The target is D-ribose pyranase from Brachyspira pilosicoli.

Target sequence: MKRNGILNKELVTLISELRHGHHIMITDVGFPTPNNARIIDLAITKGVPTIELILKLIDSEMVSEKIIYAKELRTNNPSLHKKVLNIFPDVDKEEVLHTELVEKYSNNIKCFIHTGEYSPWGNIILVSGTDPYLWFEDETTVITDFYHKRFKQIKESGKDDMFIKKDFKRDI

Starting minibinder: SMEERRRQYEAQEAQIGRRMPYVVETYEEQVAQGRGSPELRRQYEDQMEALNDQYYALYAQYYAIYWAYQAAQ

In silico complex, binder last:
């Protein structure tokens, strides 16, 4: 049996499929997914699982470079917004209108992960990124402006322990 | 029209969105002033549950219509 980590078969499979730039969305209980969407429905009952729990589990096994969420999450549900920022201090943040999240951004989602949380505007897109310490280990590989920014974000976030940096020899 | 339905939805959602942080801030201020009690907490929880119920009812109604309309285009 698995020693640890995510035990849900569908979620483990999804994470193994992700490539750079793929979008997944962790949703509240009621997010109106598009027709024919791929859905991993984790909801058991009210509040189980929470959005925070699922975000932390995915973050432990997936590198994100950006999160996208409704501006209304920040203004109208600041308690959940604070939890989300605490999990992802190392990434770009894009805020959009909630109607845009549902009507435009939801069409580019590889998979929706439904939680049991009753938390309005609690829908977070994770954009799959690369581990820059792995991709730029070879000193002859040119580090672009995008990845210089990524290294800075990771270092300043205090989250660099989640990256394989101990073998990294380059000055950045 | 769908444009009128969206405008009505957006106005009602914005009204709920303004009320939620006000309810939270009012409760947190009372607790910070030493006026917290089980009764105050229950009143706060009831207010937030009512706002959540209004939000999800509004949300479900509008987006059921929206997605049905999009599928028909």
């Amino acid at each position: 049996m698995k020693r640890n980590g995510i035990l849900n078969k569908e979620l483990v499979t999804l994470i193994s499929e992700l490539r750079h730039g793929h979008h997944i969305m962790i949703t509240d209980v009621g997010f109106p997914t598009p027709n024919n969407a791929r859905i991993i429905d984790l909801a058991i009952t009210k509040g189980v699982p929470t959005i925070e729990l699922i975000l932390k589990l995915i973050d432990s096994e997936m590198v994100s470079e950006k999160i996208i969420y409704a501006k209304e999450l920040r203004t109208n549900n600041p308690s959940l917004h604070k939890k989300v920022l605490n999990i992802f201090p190392d990434v770009d943040k894009e805020e959009v209108l909630h109607t845009e999240l549902v009507e435009k951004y939801s069409n580019n989602i590889k998979c929706f992960i439904h939680t049991g949380e009753y938390s309005p505007w609690g829908n977070i897109i994770l954009v799959s990124g690369t581990d820059p310490y792995l991709w730029f280990e070879d000193e002859t590989t040119v580090i672009t402006d995008f990845y210089h920014k990524r290294f800075k974000q990771i270092k300043e976030s205090g989250k660099d322990d989640m990256f394989i940096k101990k073998d990294f020899k380059r000055d950045i | 029209s769908m444009e009128e339905r969206r405008r009505q939805y957006e106005a009602q959602e914005a009204q709920i969105g303004r009320r939620m942080p006000y309810v939270v801030e009012t409760y947190e201020e009372q607790v910070a002033q030493g006026r917290g009690s089980p009764e105050l907490r229950r009143q706060y929880e009831d207010q937030m549950e009512a706002l959540n119920d209004q939000y999800y009812a509004l949300y479900a109604q509008y987006y059921a219509i929206y997605w049905a309309y999009q599928a028909a285009q």

Every structure here is computed, and every verdict on binding comes from a prediction of the interface rather than a measurement.

The first step is Y55→Q/Y62→Q, both in the binder's second helix. Y55 lies against the target's P120 and W121, while Y62 only grazes target E103. The pair is expected to hurt. The variant has no reliable docked position, so there are no new contacts to read. Losing an aromatic ring against proline and tryptophan is a plausible cost, but either change could be responsible. The starting sequence remains the working design.

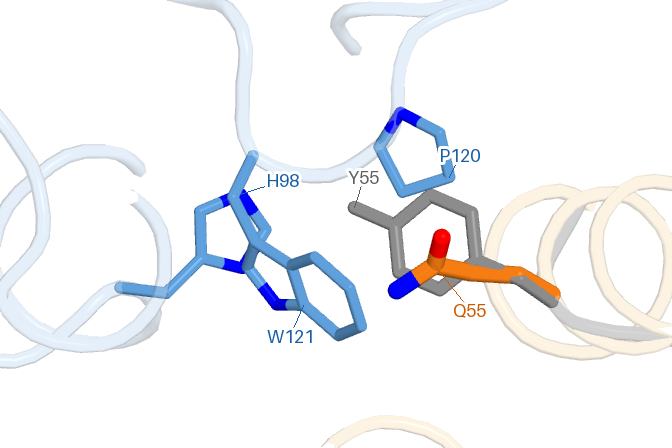
Y55→Q near target H98, P120 and W121, overlaid on the earlier pose, with the old side chain gray, the new one orange and target residues blue. Each close-up shows one of several predicted models, with close polar atoms joined by dashes; only those that persist from model to model count as bonds in the text.

Next, Y62→E alters that lightly touching tyrosine alone. It is predicted to be deleterious, again without a dependable pose, and is dropped. Repulsion from target E103 could contribute, though the ring may also support neighboring binder side chains.

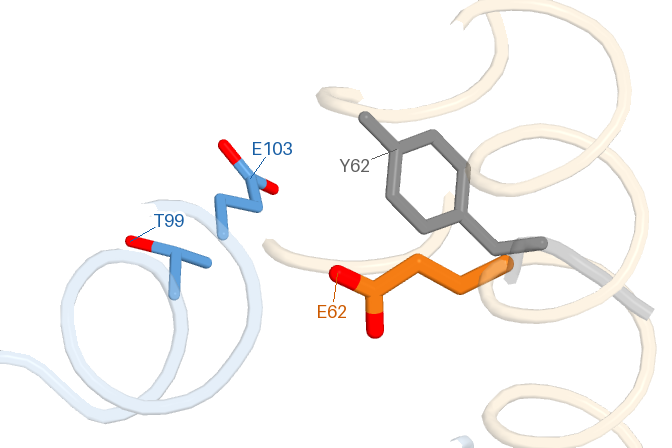
Y62→E overlaid on the earlier pose, with target T99 and E103.

Y63→K replaces a second-helix tyrosine that rests on target P32, V102 and E103 and hydrogen-bonds to E103. This is expected to reduce affinity, and Y63 stays. The binding mode becomes uncertain. Lysine could in principle pair with E103, but it probably cannot replace a broad ring covering proline and valine.

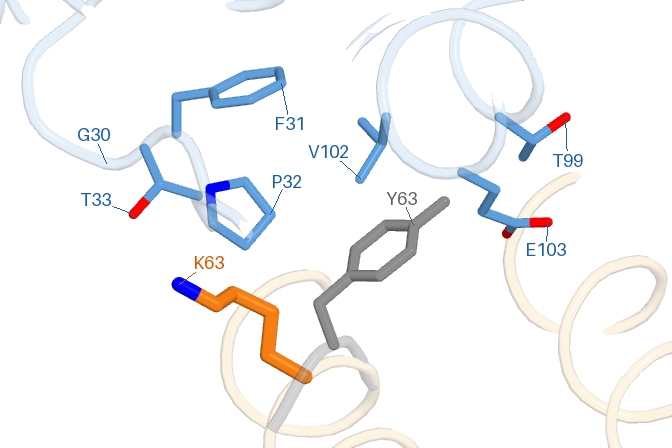
Y63→K overlaid on the earlier pose, with target G30 to T33, T99, V102 and E103.

In the first helix, Y9→L/E10→P changes two peripheral residues: Y9 brushes target H98 and T99, and E10 brushes T99. The combination is expected to hurt and is discarded, having no convincing placement on the target. Proline within a helix removes a backbone hydrogen bond and is the natural suspect, but its effect cannot be separated from the leucine's.

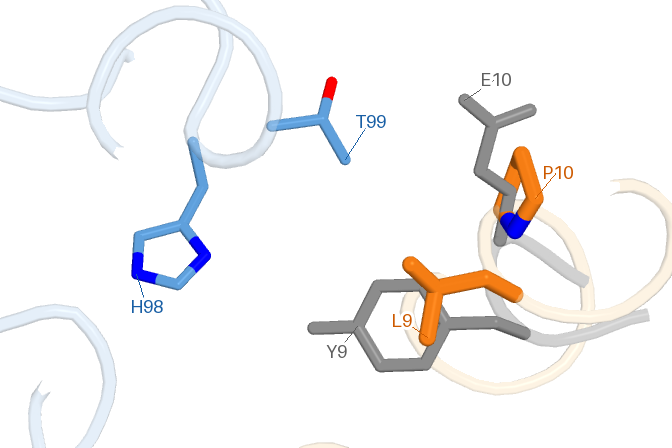
Y9→L/E10→P beside target H98 and T99.

N52→E/Y62→K changes an asparagine that sits on target P120, along with the tyrosine at the edge of E103. The prediction is deleterious, with no trustworthy pose, so neither is kept. Position 62 has now fared poorly with neutral, acidic and basic replacements. That points toward a need for the ring more than a particular charge, although only the glutamate was tested alone.

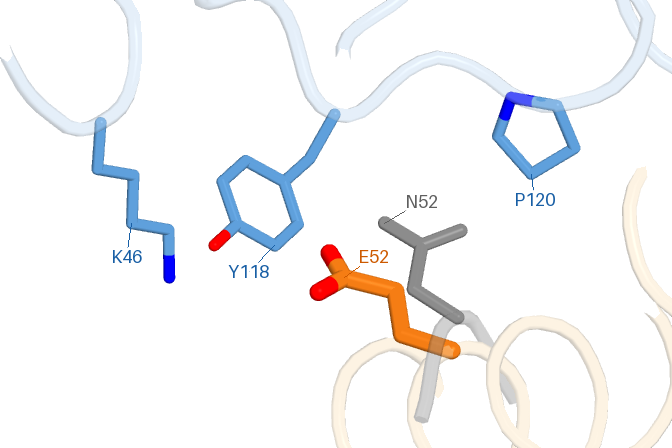
N52→E overlaid on the earlier pose, with target K46, Y118 and P120.

The next step is M20→I/Y59→Q. M20, in the first helix, contacts target P120 and W121. Y59, in the second, leans on target F31, P32 and H98 and hydrogen-bonds to H98. Together they are expected to enhance affinity greatly, and this becomes the working design.

I20 keeps the methionine's partners. Q59 gives up F31 but retains the P32 contact and H98 hydrogen bond, and adds a hydrogen bond to the backbone of target G30. Elsewhere in the binder, Y55 gains a hydrogen bond to the W121 backbone and W67 reaches target T33, while E13 loses its bond to H98. A slimmer polar side chain at 59 may let the helix seat better, but this step alone cannot assign the credit.

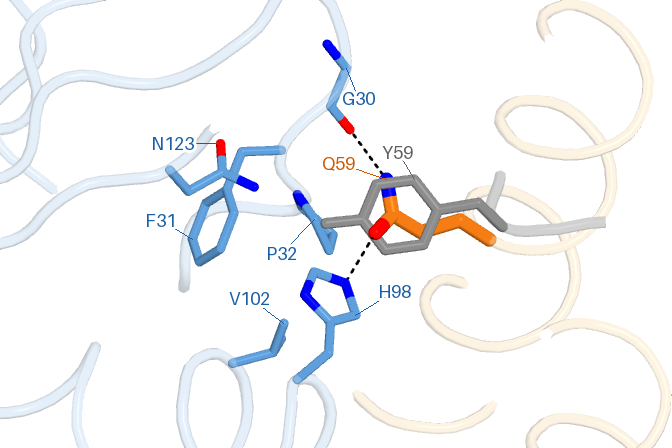
Y59→Q with target G30, F31, P32, H98, V102 and N123.

Q43→R changes a second-helix residue with no lasting contact with the target. It is predicted to be neutral and is not adopted. The arginine finds no steady partner either, which likely explains the indifference.

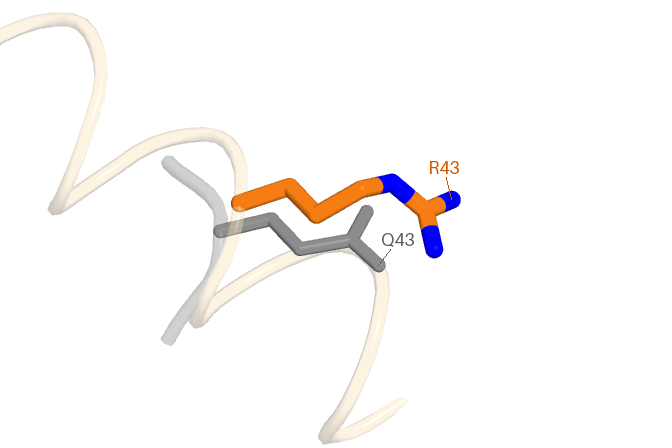
Q43→R, with no target residue close enough to be drawn.

I20→M puts the original residue back where isoleucine touches target P120 and W121. Little difference in affinity is expected, so I20 stays. Methionine meets the same residues, and either hydrophobic side chain seems adequate. Because this variant differs from the start only at 59, it also indicates that Y59→Q supplies most of the earlier predicted gain.

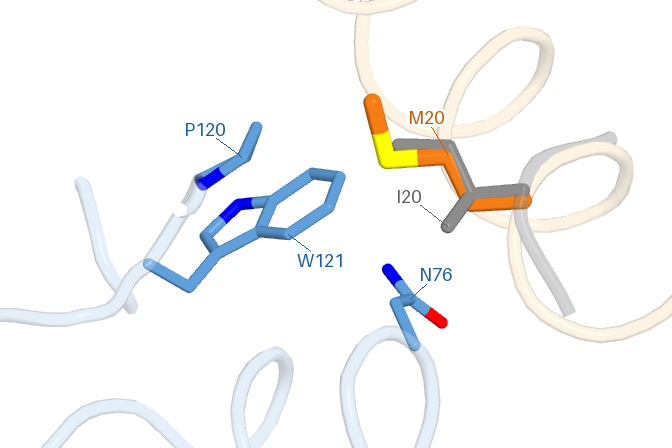
I20→M with target N76, P120 and W121.

P21→V changes a first-helix proline that, in the working design, only skims target N76. It is expected to help and is carried forward. Valine makes firmer contact with N76, and binder Y62 gains a hydrogen bond to target E103, while Y55 loses its bond to the W121 backbone. The benefit probably comes from better packing, perhaps aided by restoring a backbone NH to the helix.

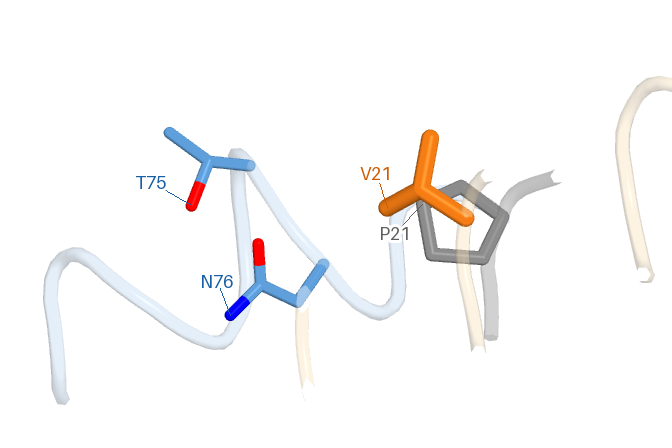
P21→V with target T75 and N76.

In E13→M/G36→N, the first-helix glutamate packs against target W121 and hydrogen-bonds to it, despite lying close to the like-charged E72. G36 is in a binder loop and has no stable target contact. The pair is predicted to be strongly deleterious and is set aside. No reliable pose emerges. Losing the W121 hydrogen bond may outweigh any relief of repulsion, or the loop may need glycine's flexibility.

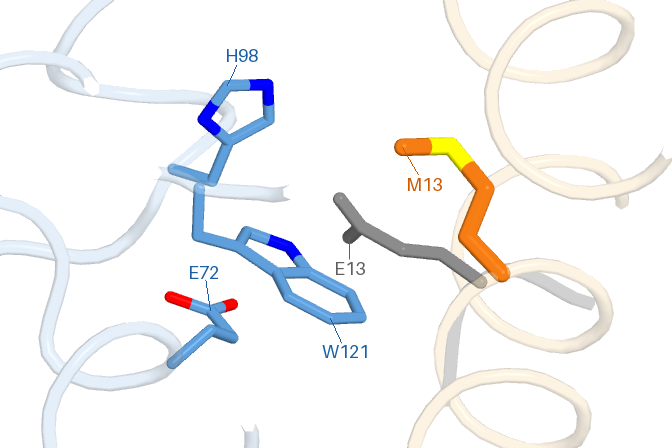
E13→M overlaid on the earlier pose, with target E72, H98 and W121.

V21→A shortens the side chain resting on target N76. Affinity is expected to fall, so valine is retained. Alanine loses N76 and makes only glancing contact with T75. Since alanine is an excellent helix former, valine's advantage seems to involve packing and not simply the absence of proline.

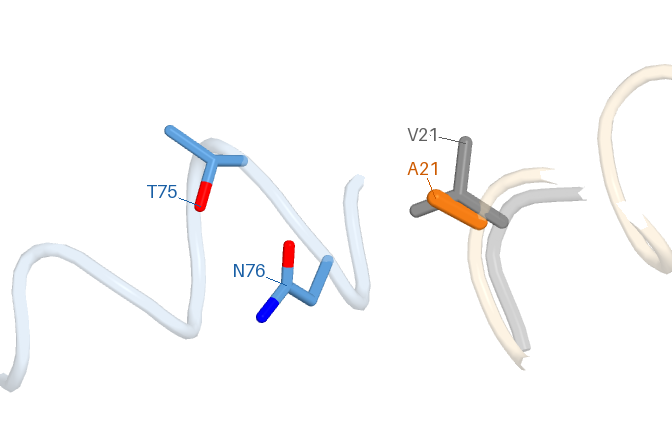
V21→A with target T75 and N76.

G17→D/Y56→H touches both helices. G17 lies just within reach of target N76 and W121. Y56 nestles among target D28, V29, G30, Y118 and P120, with hydrogen bonds to D28 and the S119 backbone. This step is expected to hurt badly and is rejected, with the docking left uncertain. Histidine may be too short to reproduce the tyrosine's network, and aspartate may crowd a charge into the space beside W121. Either could account for the loss.

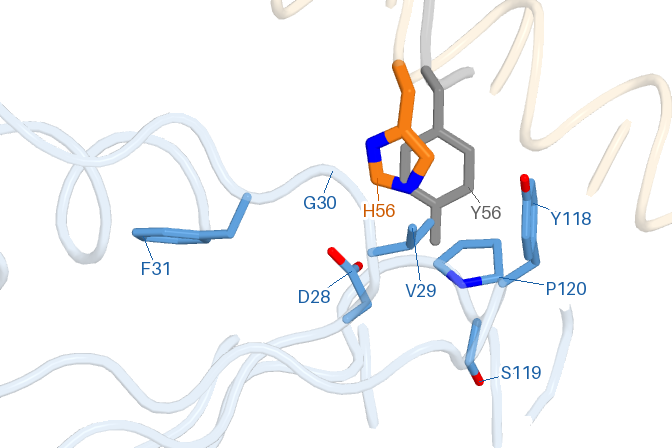
Y56→H with target D28 to F31, Y118, S119 and P120.

Q59→R replaces the glutamine that touches target P32 and hydrogen-bonds to H98 and the G30 backbone. A large reduction in affinity is expected, and Q59 stays. Locally the arginine looks attractive: it forms a salt bridge with target D28, keeps the G30 bond and packs against P32 and H98, whose hydrogen bond passes to binder E13. But binder Y56 loses its hydrogen bond to D28 and its packing on V29 and G30. Arginine apparently competes with Y56, and the salt bridge does not repay the disruption.

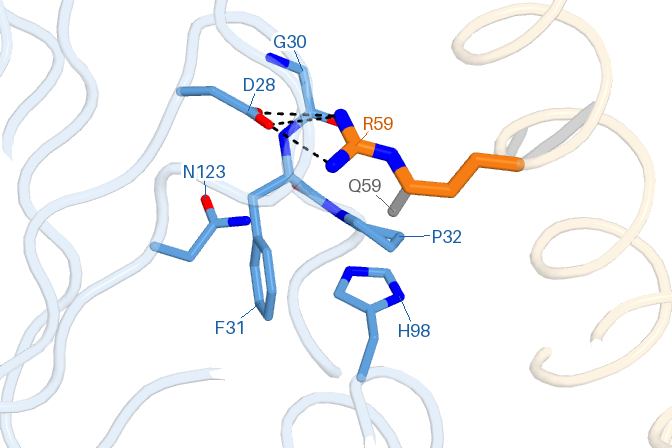
Q59→R with target D28, G30, F31, P32, H98 and N123.

I20→M returns, now alongside V21, where the isoleucine contacts only target W121. The change is predicted to be neutral, and isoleucine remains. Methionine reaches P120 as well as W121, but that extra contact seems to count for little.

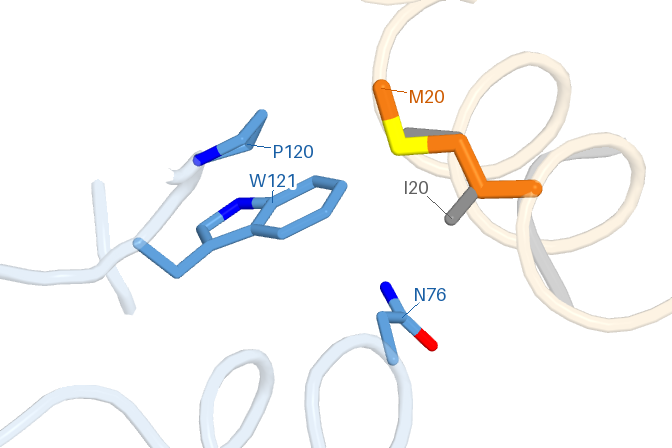
I20→M with target N76, P120 and W121.

V21→H puts a larger, polar ring in place of the valine against target N76. It is predicted to be deleterious and is not kept. Histidine loses N76 and scarcely reaches T75, although binder Y55 regains its hydrogen bond to the W121 backbone. As with alanine, the lost packing on N76 is the likely cost.

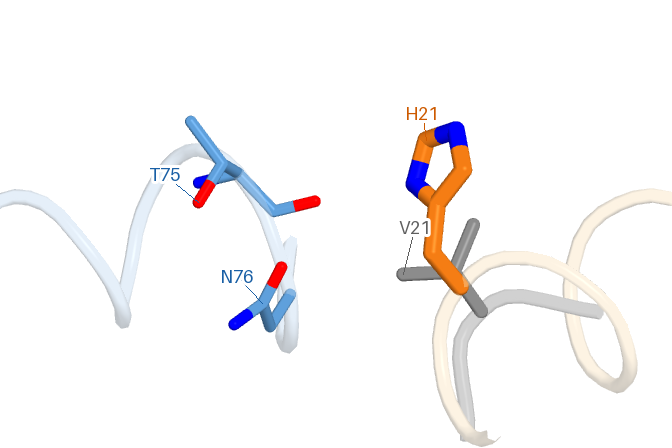
V21→H with target T75 and N76.

The best design overall carries M20→I/P21→V/Y59→Q. It has a confidently modelled interface and is predicted to bind far better than the start.

Final sequence: SMEERRRQYEAQEAQIGRRIVYVVETYEEQVAQGRGSPELRRQYEDQMEALNDQYYALQAQYYAIYWAYQAAQ

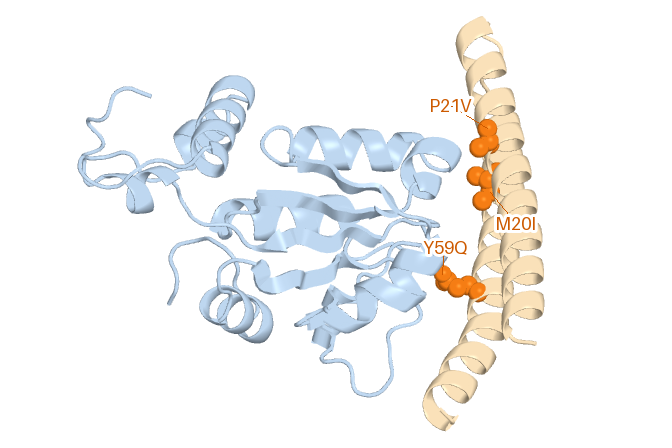
The final complex, with the target pale blue, the binder pale orange and side chains that differ from the start as orange spheres.

For this target, the predictions favor a second helix rich in aromatics, with a slim, neutral hydrogen-bonding residue among them. That residue is Q59, which links the target's G30 backbone and H98 while leaving D28 to binder Y56. Binder Y55 covers P120 and W121, Y63 covers P32, V102 and E103, and Y62 hydrogen-bonds to E103. Of these tyrosines, only Y62 and Y63 were changed alone. Binder Y66 on E103, W67 on T33 and P34, and the R6–E103 and E49–K46 salt bridges (binder residue first) also contribute contacts but were never varied.

On the first helix, the predictions favor compact, branched valine at 21 against target N76, and accept either isoleucine or methionine at 20 against W121. They disfavor arginine at 59, glutamate at 62, lysine at 63, and alanine or histidine at 21. Paired changes also suggest caution about proline at 10 and about replacing E13, G17 or G36. Above all, they favor preserving the packing and hydrogen bonds around Y56 over adding a salt bridge that disturbs them.